Target, an HDIG domain protein from Shuttleworthia: MIQLSEQVNPDYIILVEDILSDADFQSLEQYRQHISSNRLQHSINVSYLSWWLARKMNADERMAARAGLLHDFCMYDFYDPANACNESQLLHHPKVAAETSRSHFEISQIEYEAILTHMYPFGPRPLSKVGWIVSHADKMSAFSEMTHVRLGLNRRGRLIPLCGNCA

Starting design, a minibinder of 77 residues: GPDRLEDLRFQVELLDLWYEFMAPRLTNPAFKERQRRDVDAAFRMLAEAGGDPERLDALDRFYARVERRMIADAFSQ

Co-folded model of the target and the binder:
């Protein structure tokens, strides 16, 4: 289990600790995501970035942090051919994540829609500030993970690179 | 309407934050220069659009092109 409380701003943690403590959500650690990350770590990265962006853009911090955390809440391997379906995982997984999130947690319609639209411009257009934030945070996190730049928030909520490939 | 203009302002401002995040991490100076120009152009289009639906449509299409290119640039490194 990833322990975030010692390195992470308490103002962030209180928004998401119910999700982070959920056993099904923690099981995301078993799925590969990008070169050096798993789905749990990627989800946390997107949640941090979404929270940080919401603070800078004066958007709903709680909804952004939670929708960002839940955006890939799919309990299956995207890369296993047995999980293939009529549409690509690019278009399918946001629907699965939105439904899985709604079945596990109380989430608002804005959070639900932000999850559904997070693959824009390769999928549906976001419907809210939160939706736009989560969509951008997902791509920013993916880029950082592929270039081996790990992100974290210090106790003051400032986005910092975690060491490994310092710039 | 005024909601659409405000939505596009939010989008363009978010795109500018993306550029600030990406630029120090881009190794190709041509990508940095083009992305800076594209974001600046988006702000200019936003300022000129007002409530004009045709100009807002043009900005929306331009925004989508810029975002796709910025993504492609980032993941081509």
């Amino acid at each position: 289990m990833i322990q975030l409380s010692e390195q992470v701003n308490p103002d962030y943690i209180i928004l998401v600790e119910d999700i982070l403590s959920d056993a099904d959500f923690q099981s995301l650690e078993q799925y590969r995501q990008h070169i050096s990350s798993n789905r749990l770590q990627h989800s946390i990265n997107v949640s941090y970035l979404s929270w940080w962006l919401a603070r800078k853009m004066n958007a709903d911090e709680r909804m952004a942090a939670r929708a960002g955390l839940l955006h890939d809440f799919c309990m299956y391997d995207f890369y296993d051919p047995a999980n293939a379906c009529n549409e690509s995982q690019l278009l399918h997984h946001p629907k699965v994540a939105a439904e899985t999130s709604r079945s596990h947690f109380e989430i608002s319609q804005i959070e639900y829609e932000a999850i559904l639209t997070h693959m824009y411009p390769f999928g549906p257009r976001p419907l809210s500030k939160v939706g736009w934030i989560v969509s951008h945070a997902d791509k920013m996190s993916a880029f950082s993970e592929m270039t081996h730049v790990r992100l974290g928030l210090n106790r003051r909520g400032r986005l910092i690179p975690l060491c490994g490939n310092c710039a | 309407g005024p909601d659409r203009l405000e939505d596009l302002r939010f989008q363009v401002e978010l795109l500018d934050l993306w550029y600030e995040f990406m630029a120090p991490r881009l190794t190709n100076p041509a990508f940095k220069e083009r992305q800076r120009r594209d974001v600046d152009a988006a702000f200019r289009m936003l300022a000129e659009a007002g409530g004009d639906p045709e100009r807002l449509d043009a900005l929306d299409r331009f925004y989508a092109r810029v975002e796709r290119r910025m993504i492609a640039d980032a993941f081509s490194q």

The site on the target was mostly helical. It included Leu49, Leu53, Lys56 and Met57, a stretch running from Lys129 through Trp132, His136 and Met140 to Thr147, a loop bearing Tyr120, Pro121, Phe122 and Arg125, and Leu159 on a strand. The binder faced it with helices 1 and 3.

All structures were predicted, and each effect came from comparing modelled interfaces, not from measurement. Each step made one mutation in the parent sequence, meaning the best design up to that point.

The first step was Y63W. Binder Tyr63, on helix 3, lay against target Trp132 and formed a hydrogen bond with target His136. With tryptophan in the binder, predicted affinity fell sharply. Trp63 kept no stable contact, and although binder Glu67 picked up a hydrogen bond to His136, binder Arg68 lost its bond to the backbone of target Pro121. The larger ring, which lacks a hydroxyl, probably could not fit where tyrosine did.

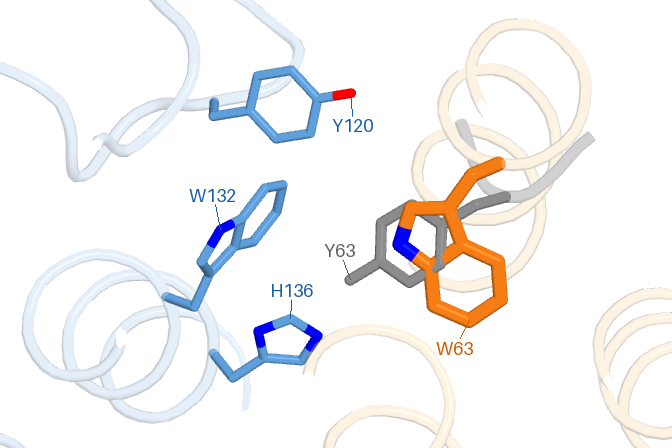
Y63W beside target Tyr120, Trp132 and His136, with the old side chain in gray, the new one in orange and target residues in blue. These views use one predicted model apiece and draw its polar contacts as dashes; the discussion ignores those that don't recur across predictions.

F10Q changed a helix 1 phenylalanine that nestled among target Met57, Lys129, Trp132 and Ile133. Set against the parent sequence, the variant's modelled binding was far inferior. Gln10 still reached Met57 and Lys129, but not Trp132 or Ile133. A polar amide was presumably a poor filler for this largely nonpolar patch.

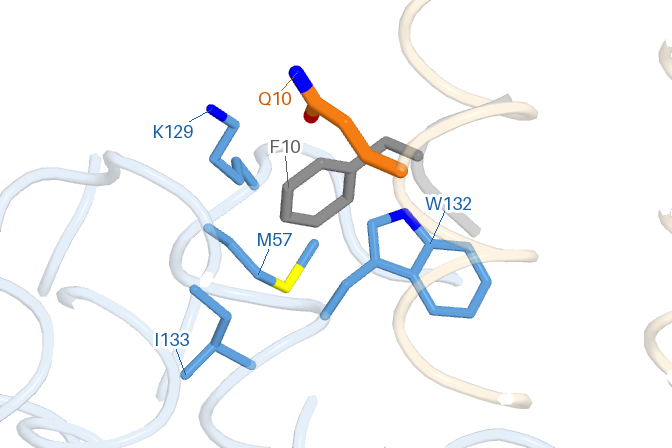
F10Q with target Met57, Lys129, Trp132 and Ile133.

D60R reversed the charge of binder Asp60, on helix 3, which formed a salt bridge with target Arg125. It yielded a binder predicted to grip the target much less firmly. The variant could not be placed on the target with confidence, so its contacts were unknown. Replacing an attractive charge pair with two positive side chains was the likely cause.

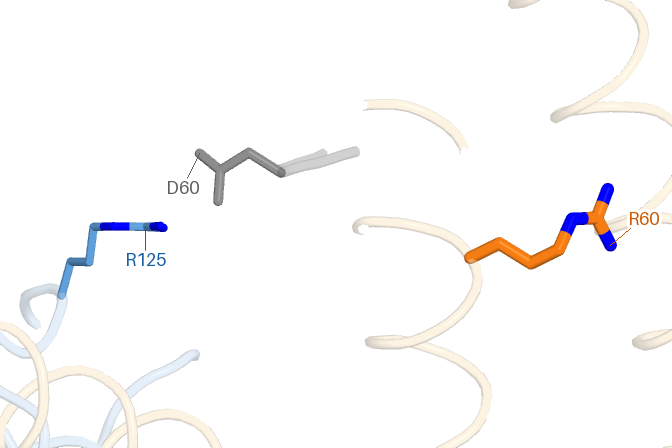
D60R, overlaid on the pose of the parent sequence, with target Arg125.

L17A shortened a helix 1 leucine that rested on target Leu53, Lys56 and Met57. The variant was expected to bind less avidly than the parent sequence. Ala17 touched only Lys56, and binder Arg68 lost its backbone hydrogen bond. A methyl group was probably too short to cover the nonpolar surface of Leu53 and Met57.

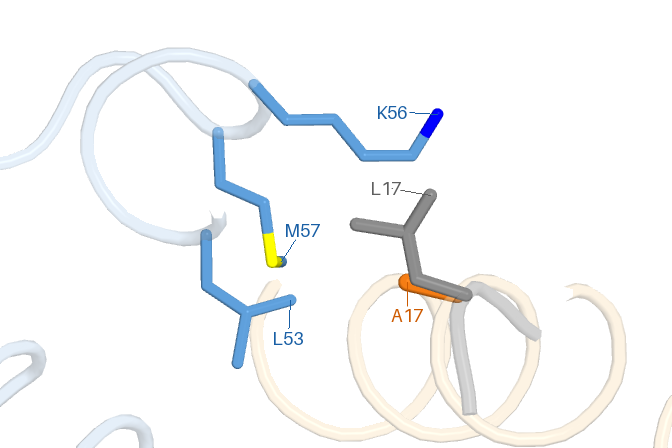
L17A with target Leu53, Lys56 and Met57.

F75M came at the end of helix 3, where binder Phe75 contacted target Ala142, Phe143 and Met146. In silico, affinity was on par with the parent sequence, which was retained. Met75 had no persistent partner, and the Arg68 hydrogen bond disappeared, but binder Glu67 now met target Tyr120 and binder Gln77 met Phe143. Either these gains compensated, or the ring at this edge had contributed little.

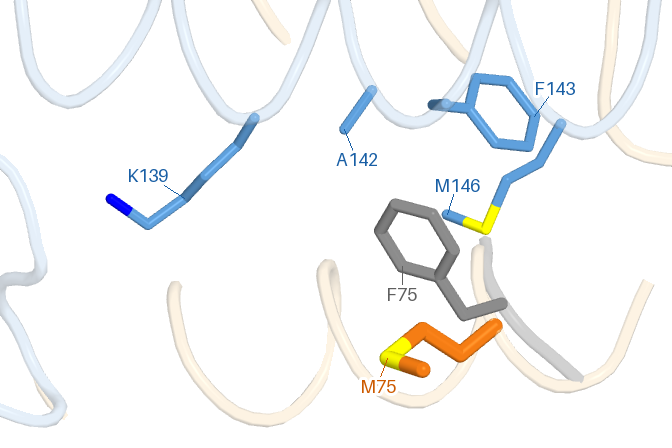
F75M with target Lys139, Ala142, Phe143 and Met146.

F10M returned to binder Phe10 and its patch of target Met57, Lys129, Trp132 and Ile133. When methionine was put there, computed affinity dropped steeply. Met10 held on to Lys129 and Trp132 but missed Met57 and Ile133. Taken with F10Q, this suggested that being nonpolar was not enough, and that the breadth of the ring was needed to span the patch.

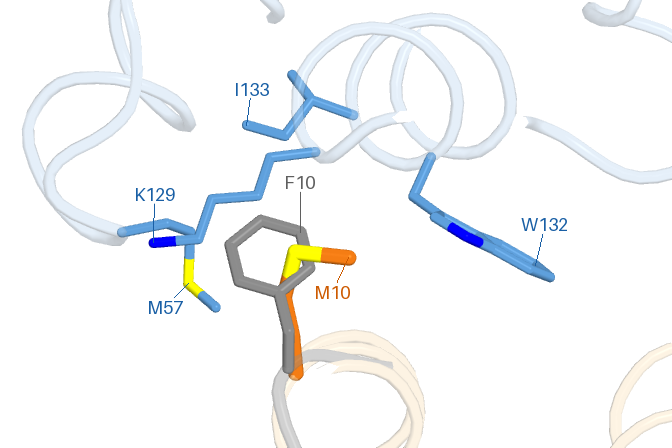
F10M with target Met57, Lys129, Trp132 and Ile133.

R68S replaced a helix 3 arginine that leaned on target Pro121 and donated a hydrogen bond to its backbone. Compared with the parent sequence, predicted binding was inferior. Ser68 only grazed Pro121, apparently too short to reach the loop properly. Since F75M had shed the same hydrogen bond at no net cost, the lost packing may have mattered as much as the bond.

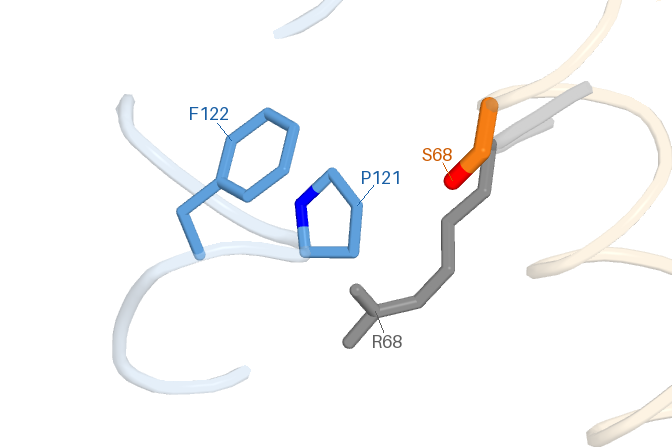
R68S with target Pro121 and Phe122.

F21L altered binder Phe21, on helix 1, which sat against target Met140 and Leu151. The resulting binder gripped the target just as firmly in the model, and the parent sequence stayed. Leu21 kept Met140 and exchanged Leu151 for target Trp52 and Leu159. Binder Leu17, Met22 and Arg25 also gained contacts, with target Trp52, Met140 and Val149 respectively. This region seemed able to settle around either hydrophobic side chain.

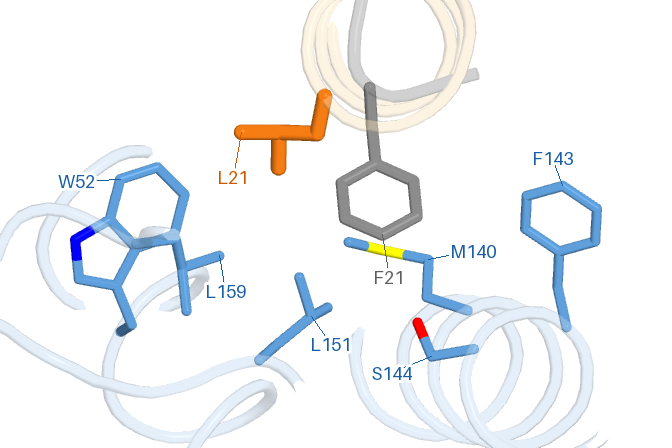
F21L with target Trp52, Met140, Phe143, Ser144, Leu151 and Leu159.

L15F enlarged binder Leu15, a helix 1 residue that only brushed target His136. The variant was predicted to bind far less avidly than the parent sequence. Phe15 reached target Met140, but the binder shifted on the site. New contacts appeared, including a salt bridge from binder Asp7 to target Arg125, while binder Gln11, Trp18 and Arg25 lost their contacts with target Arg125, Lys139 and Phe143 respectively. Making room for the ring probably displaced a better arrangement.

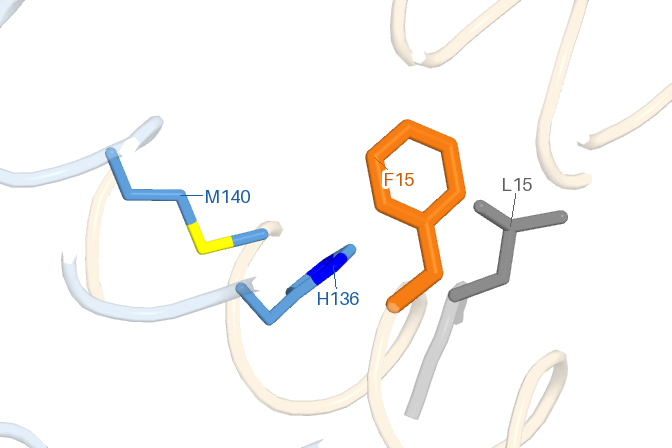
L15F with target His136 and Met140.

L15H put a smaller, polar ring in place of the same leucine, at the fringe of target His136. Its computed affinity declined relative to the parent sequence. His15 found no lasting contact, and the pose moved again. Despite gains at target Trp52 and His136, binder Trp18 and Arg25 lost the same partners as before, and binder Tyr63 left target Trp132. Both results suggested that a ring here disturbed how the binder sat, even though the leucine itself touched little.

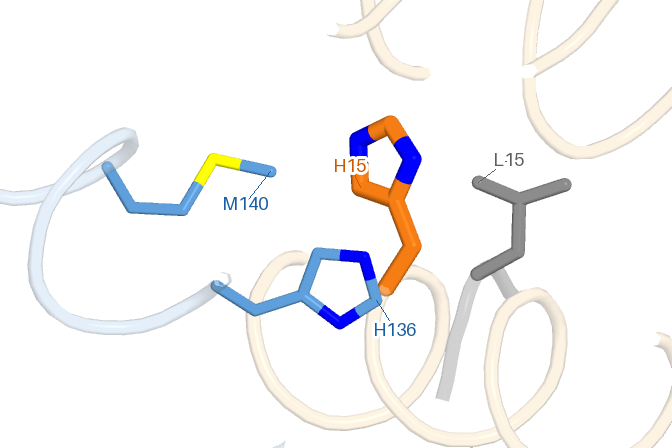
L15H with target His136 and Met140.

L14I swapped isomers on helix 1, where binder Leu14 was enclosed by target Leu53, Met57, Trp132 and His136. With isoleucine introduced, predicted affinity fell a long way. Ile14 traded Leu53 for target Ile133 and kept the other partners, while binder Glu67 gained contacts with target Tyr120 and His136. These changes did not explain so large a drop. Branching nearer the backbone may have suited the pocket, or the helix, less well.

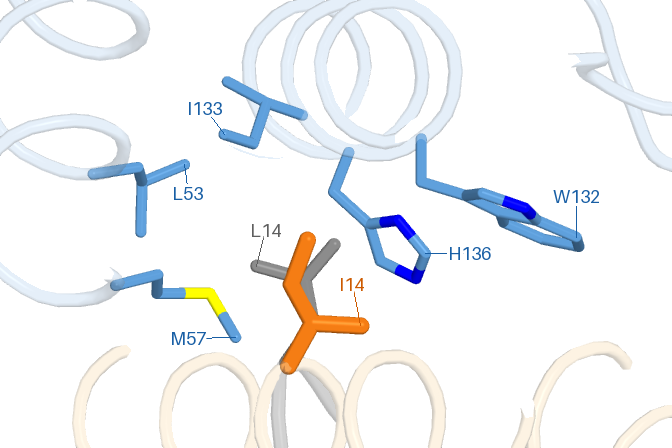
L14I with target Leu53, Met57, Trp132, Ile133 and His136.

Q11E added a charge to binder Gln11, on helix 1, which hydrogen-bonded to target Arg125 and lay against target Trp132. Set beside the parent sequence, the variant's modelled binding was weaker. Yet Glu11 formed a salt bridge with Arg125 and added a hydrogen bond to Trp132, and the only loss was the contact between binder Phe10 and Trp132. The contacts gave no clear explanation. Possibly the cost of partly burying a charge outweighed pairing with an arginine that binder Asp60 already engaged.

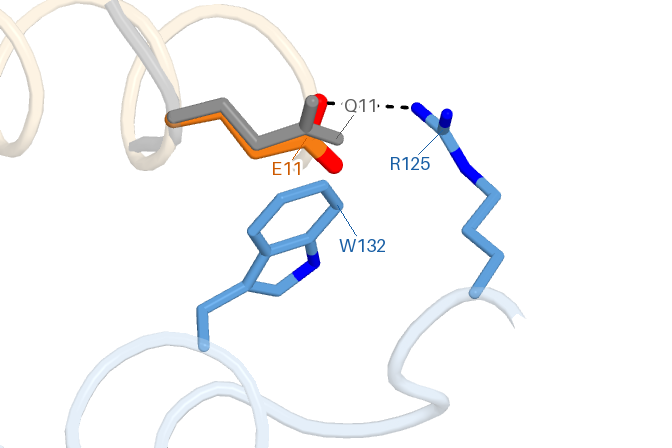
Q11E with target Arg125 and Trp132.

R25W changed a helix 1 arginine that rested on target Phe143. It gave a binder with a predicted grip equal to that of the parent sequence, and was not carried forward. Trp25 kept Phe143 and extended to target Val149 and Pro161. The extra contact probably lay too far out on the rim to add much.

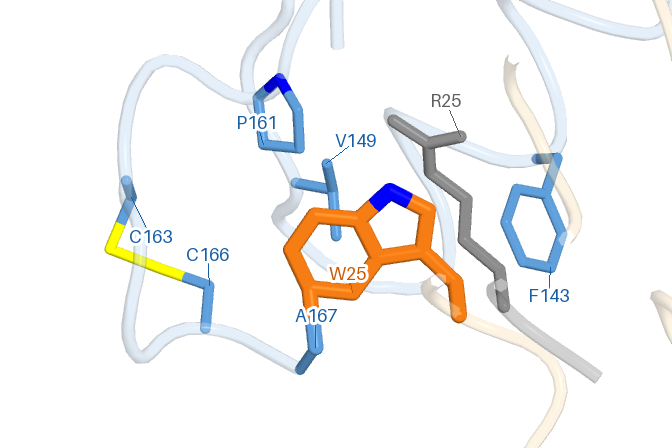
R25W with target Phe143, Val149, Pro161, Cys163, Cys166 and Ala167.

E13I replaced binder Glu13, on helix 1, which made only glancing contact with target Met57. The variant was expected to bind about as well as the parent sequence, which again stayed in place. Ile13 settled against Met57, a reasonable nonpolar match, but the position was probably too exposed for this to matter.

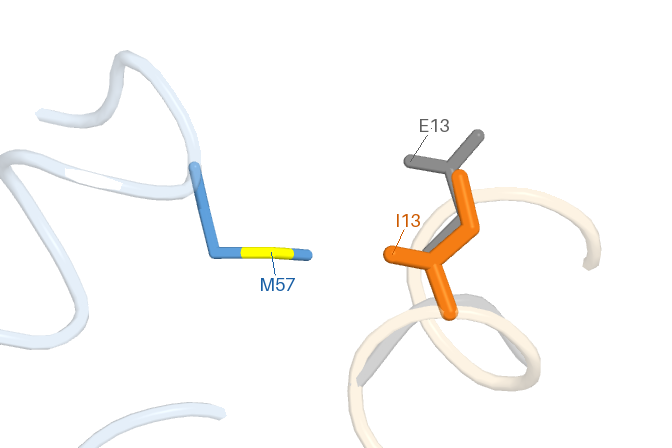
E13I with target Met57.

E67V removed the charge from binder Glu67, on helix 3, which touched target Pro121 and formed a salt bridge with target Lys139. In silico, affinity improved, and the variant became the parent sequence. Val67 fitted against both Pro121 and Lys139. Binder Tyr63 gained packing on target His136 and binder Gln77 on target Phe143, while binder Phe10, Ile71 and Phe75 lost touch with target Trp132, Pro121 and Phe143 respectively. The proline ring and the hydrocarbon stem of the lysine probably suited a compact nonpolar group better than a carboxylate, which is costly to strip of water.

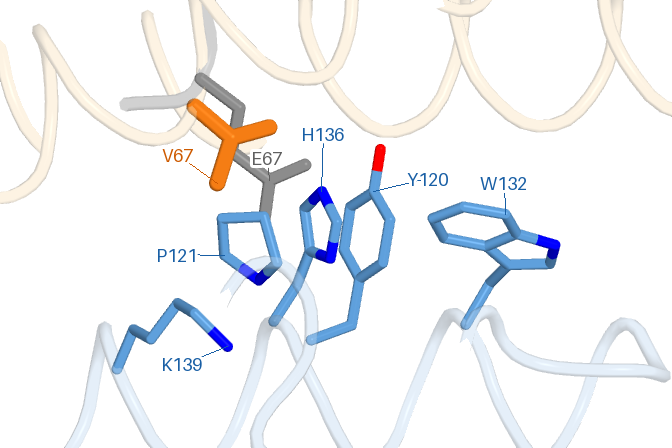
E67V with target Tyr120, Pro121, Trp132, His136 and Lys139.

I71M was made in this Val67 parent sequence, where binder Ile71, on helix 3, contacted target Phe122 and Lys139. When methionine went in, predicted affinity fell. Met71 kept only Lys139, and binder Gln77 left target Phe143, although binder Arg68 reached Phe122 and binder Phe10 and Leu14 gained contacts. The stiffer, branched isoleucine probably filled the space beside Phe122 better than a flexible chain.

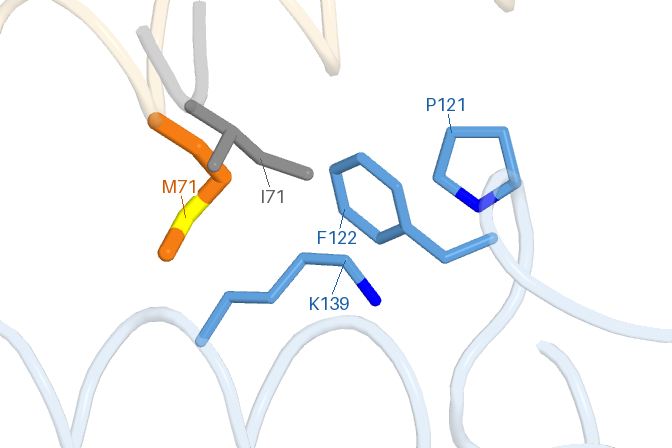
I71M with target Pro121, Phe122 and Lys139.

W18H, also made alongside Val67, shrank a helix 1 tryptophan that lay across target His136, Lys139 and Met140. Set against the parent sequence, its modelled binding was superior, and the mutation was kept. His18 still contacted Lys139 and Met140 and now formed a hydrogen bond with His136. Binder Leu26 reached target Phe143, while binder Leu17 left target Lys56 and binder Tyr63 stopped packing on His136. The smaller ring probably gave the target histidine a polar partner while preserving enough nonpolar contact.

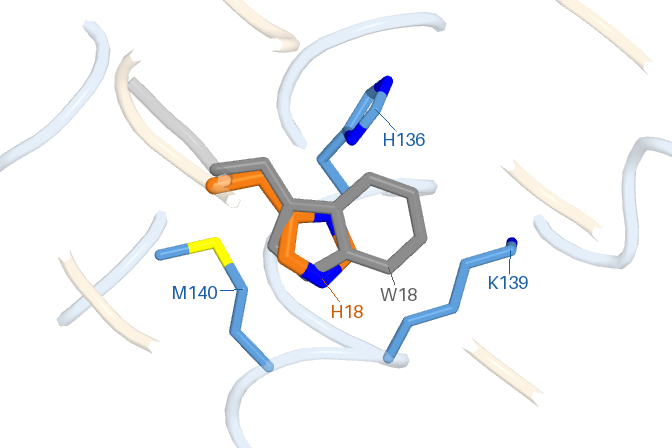
W18H with target His136, Lys139 and Met140.

The best design overall carried E67V and W18H. It was predicted to bind far better than the starting design, with a confidently modelled interface.

Final sequence: GPDRLEDLRFQVELLDLHYEFMAPRLTNPAFKERQRRDVDAAFRMLAEAGGDPERLDALDRFYARVVRRMIADAFSQ

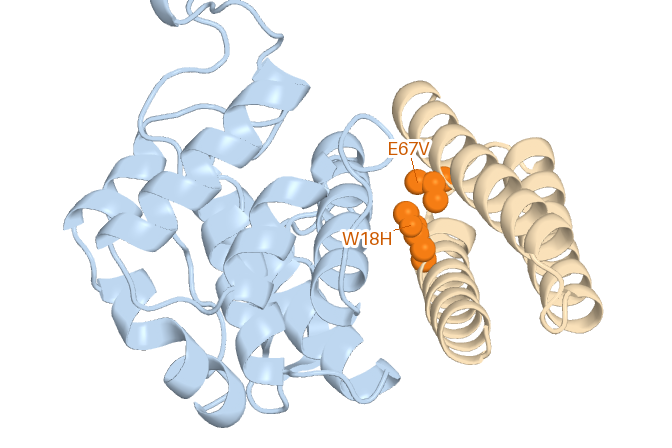
The whole final complex, with the target in pale blue, the binder in pale orange and the side chains that differ from the start as orange spheres.

The predictions favored a binder whose helix 1 fitted closely into the nonpolar surface formed by target Leu53, Met57, Trp132 and Ile133. That meant a broad aromatic ring at binder position 10, leucine rather than isoleucine at 14, and the reach of leucine at 17. Around target His136, they favored modest rings able to form hydrogen bonds, with histidine at binder position 18 and tyrosine at 63 each preferred to tryptophan.

At target Arg125, the favored partners were aspartate at binder position 60 and neutral glutamine at 11. Along target Pro121, Phe122 and Lys139, the models preferred the branched nonpolar Val67 and Ile71 of the binder, together with its long Arg68. Binder positions 13, 21, 25 and 75 each accepted the one substitution tried, without predicted gain.

The changes to avoid, by these predictions, were a positive charge facing target Arg125, smaller or more flexible side chains at the close-fitting positions, and rings at binder position 15. Salt bridges had to be judged case by case: predicted binding collapsed when the one at position 60 was reversed, weakened when one was added at 11, and improved when the one at 67 gave way to nonpolar packing.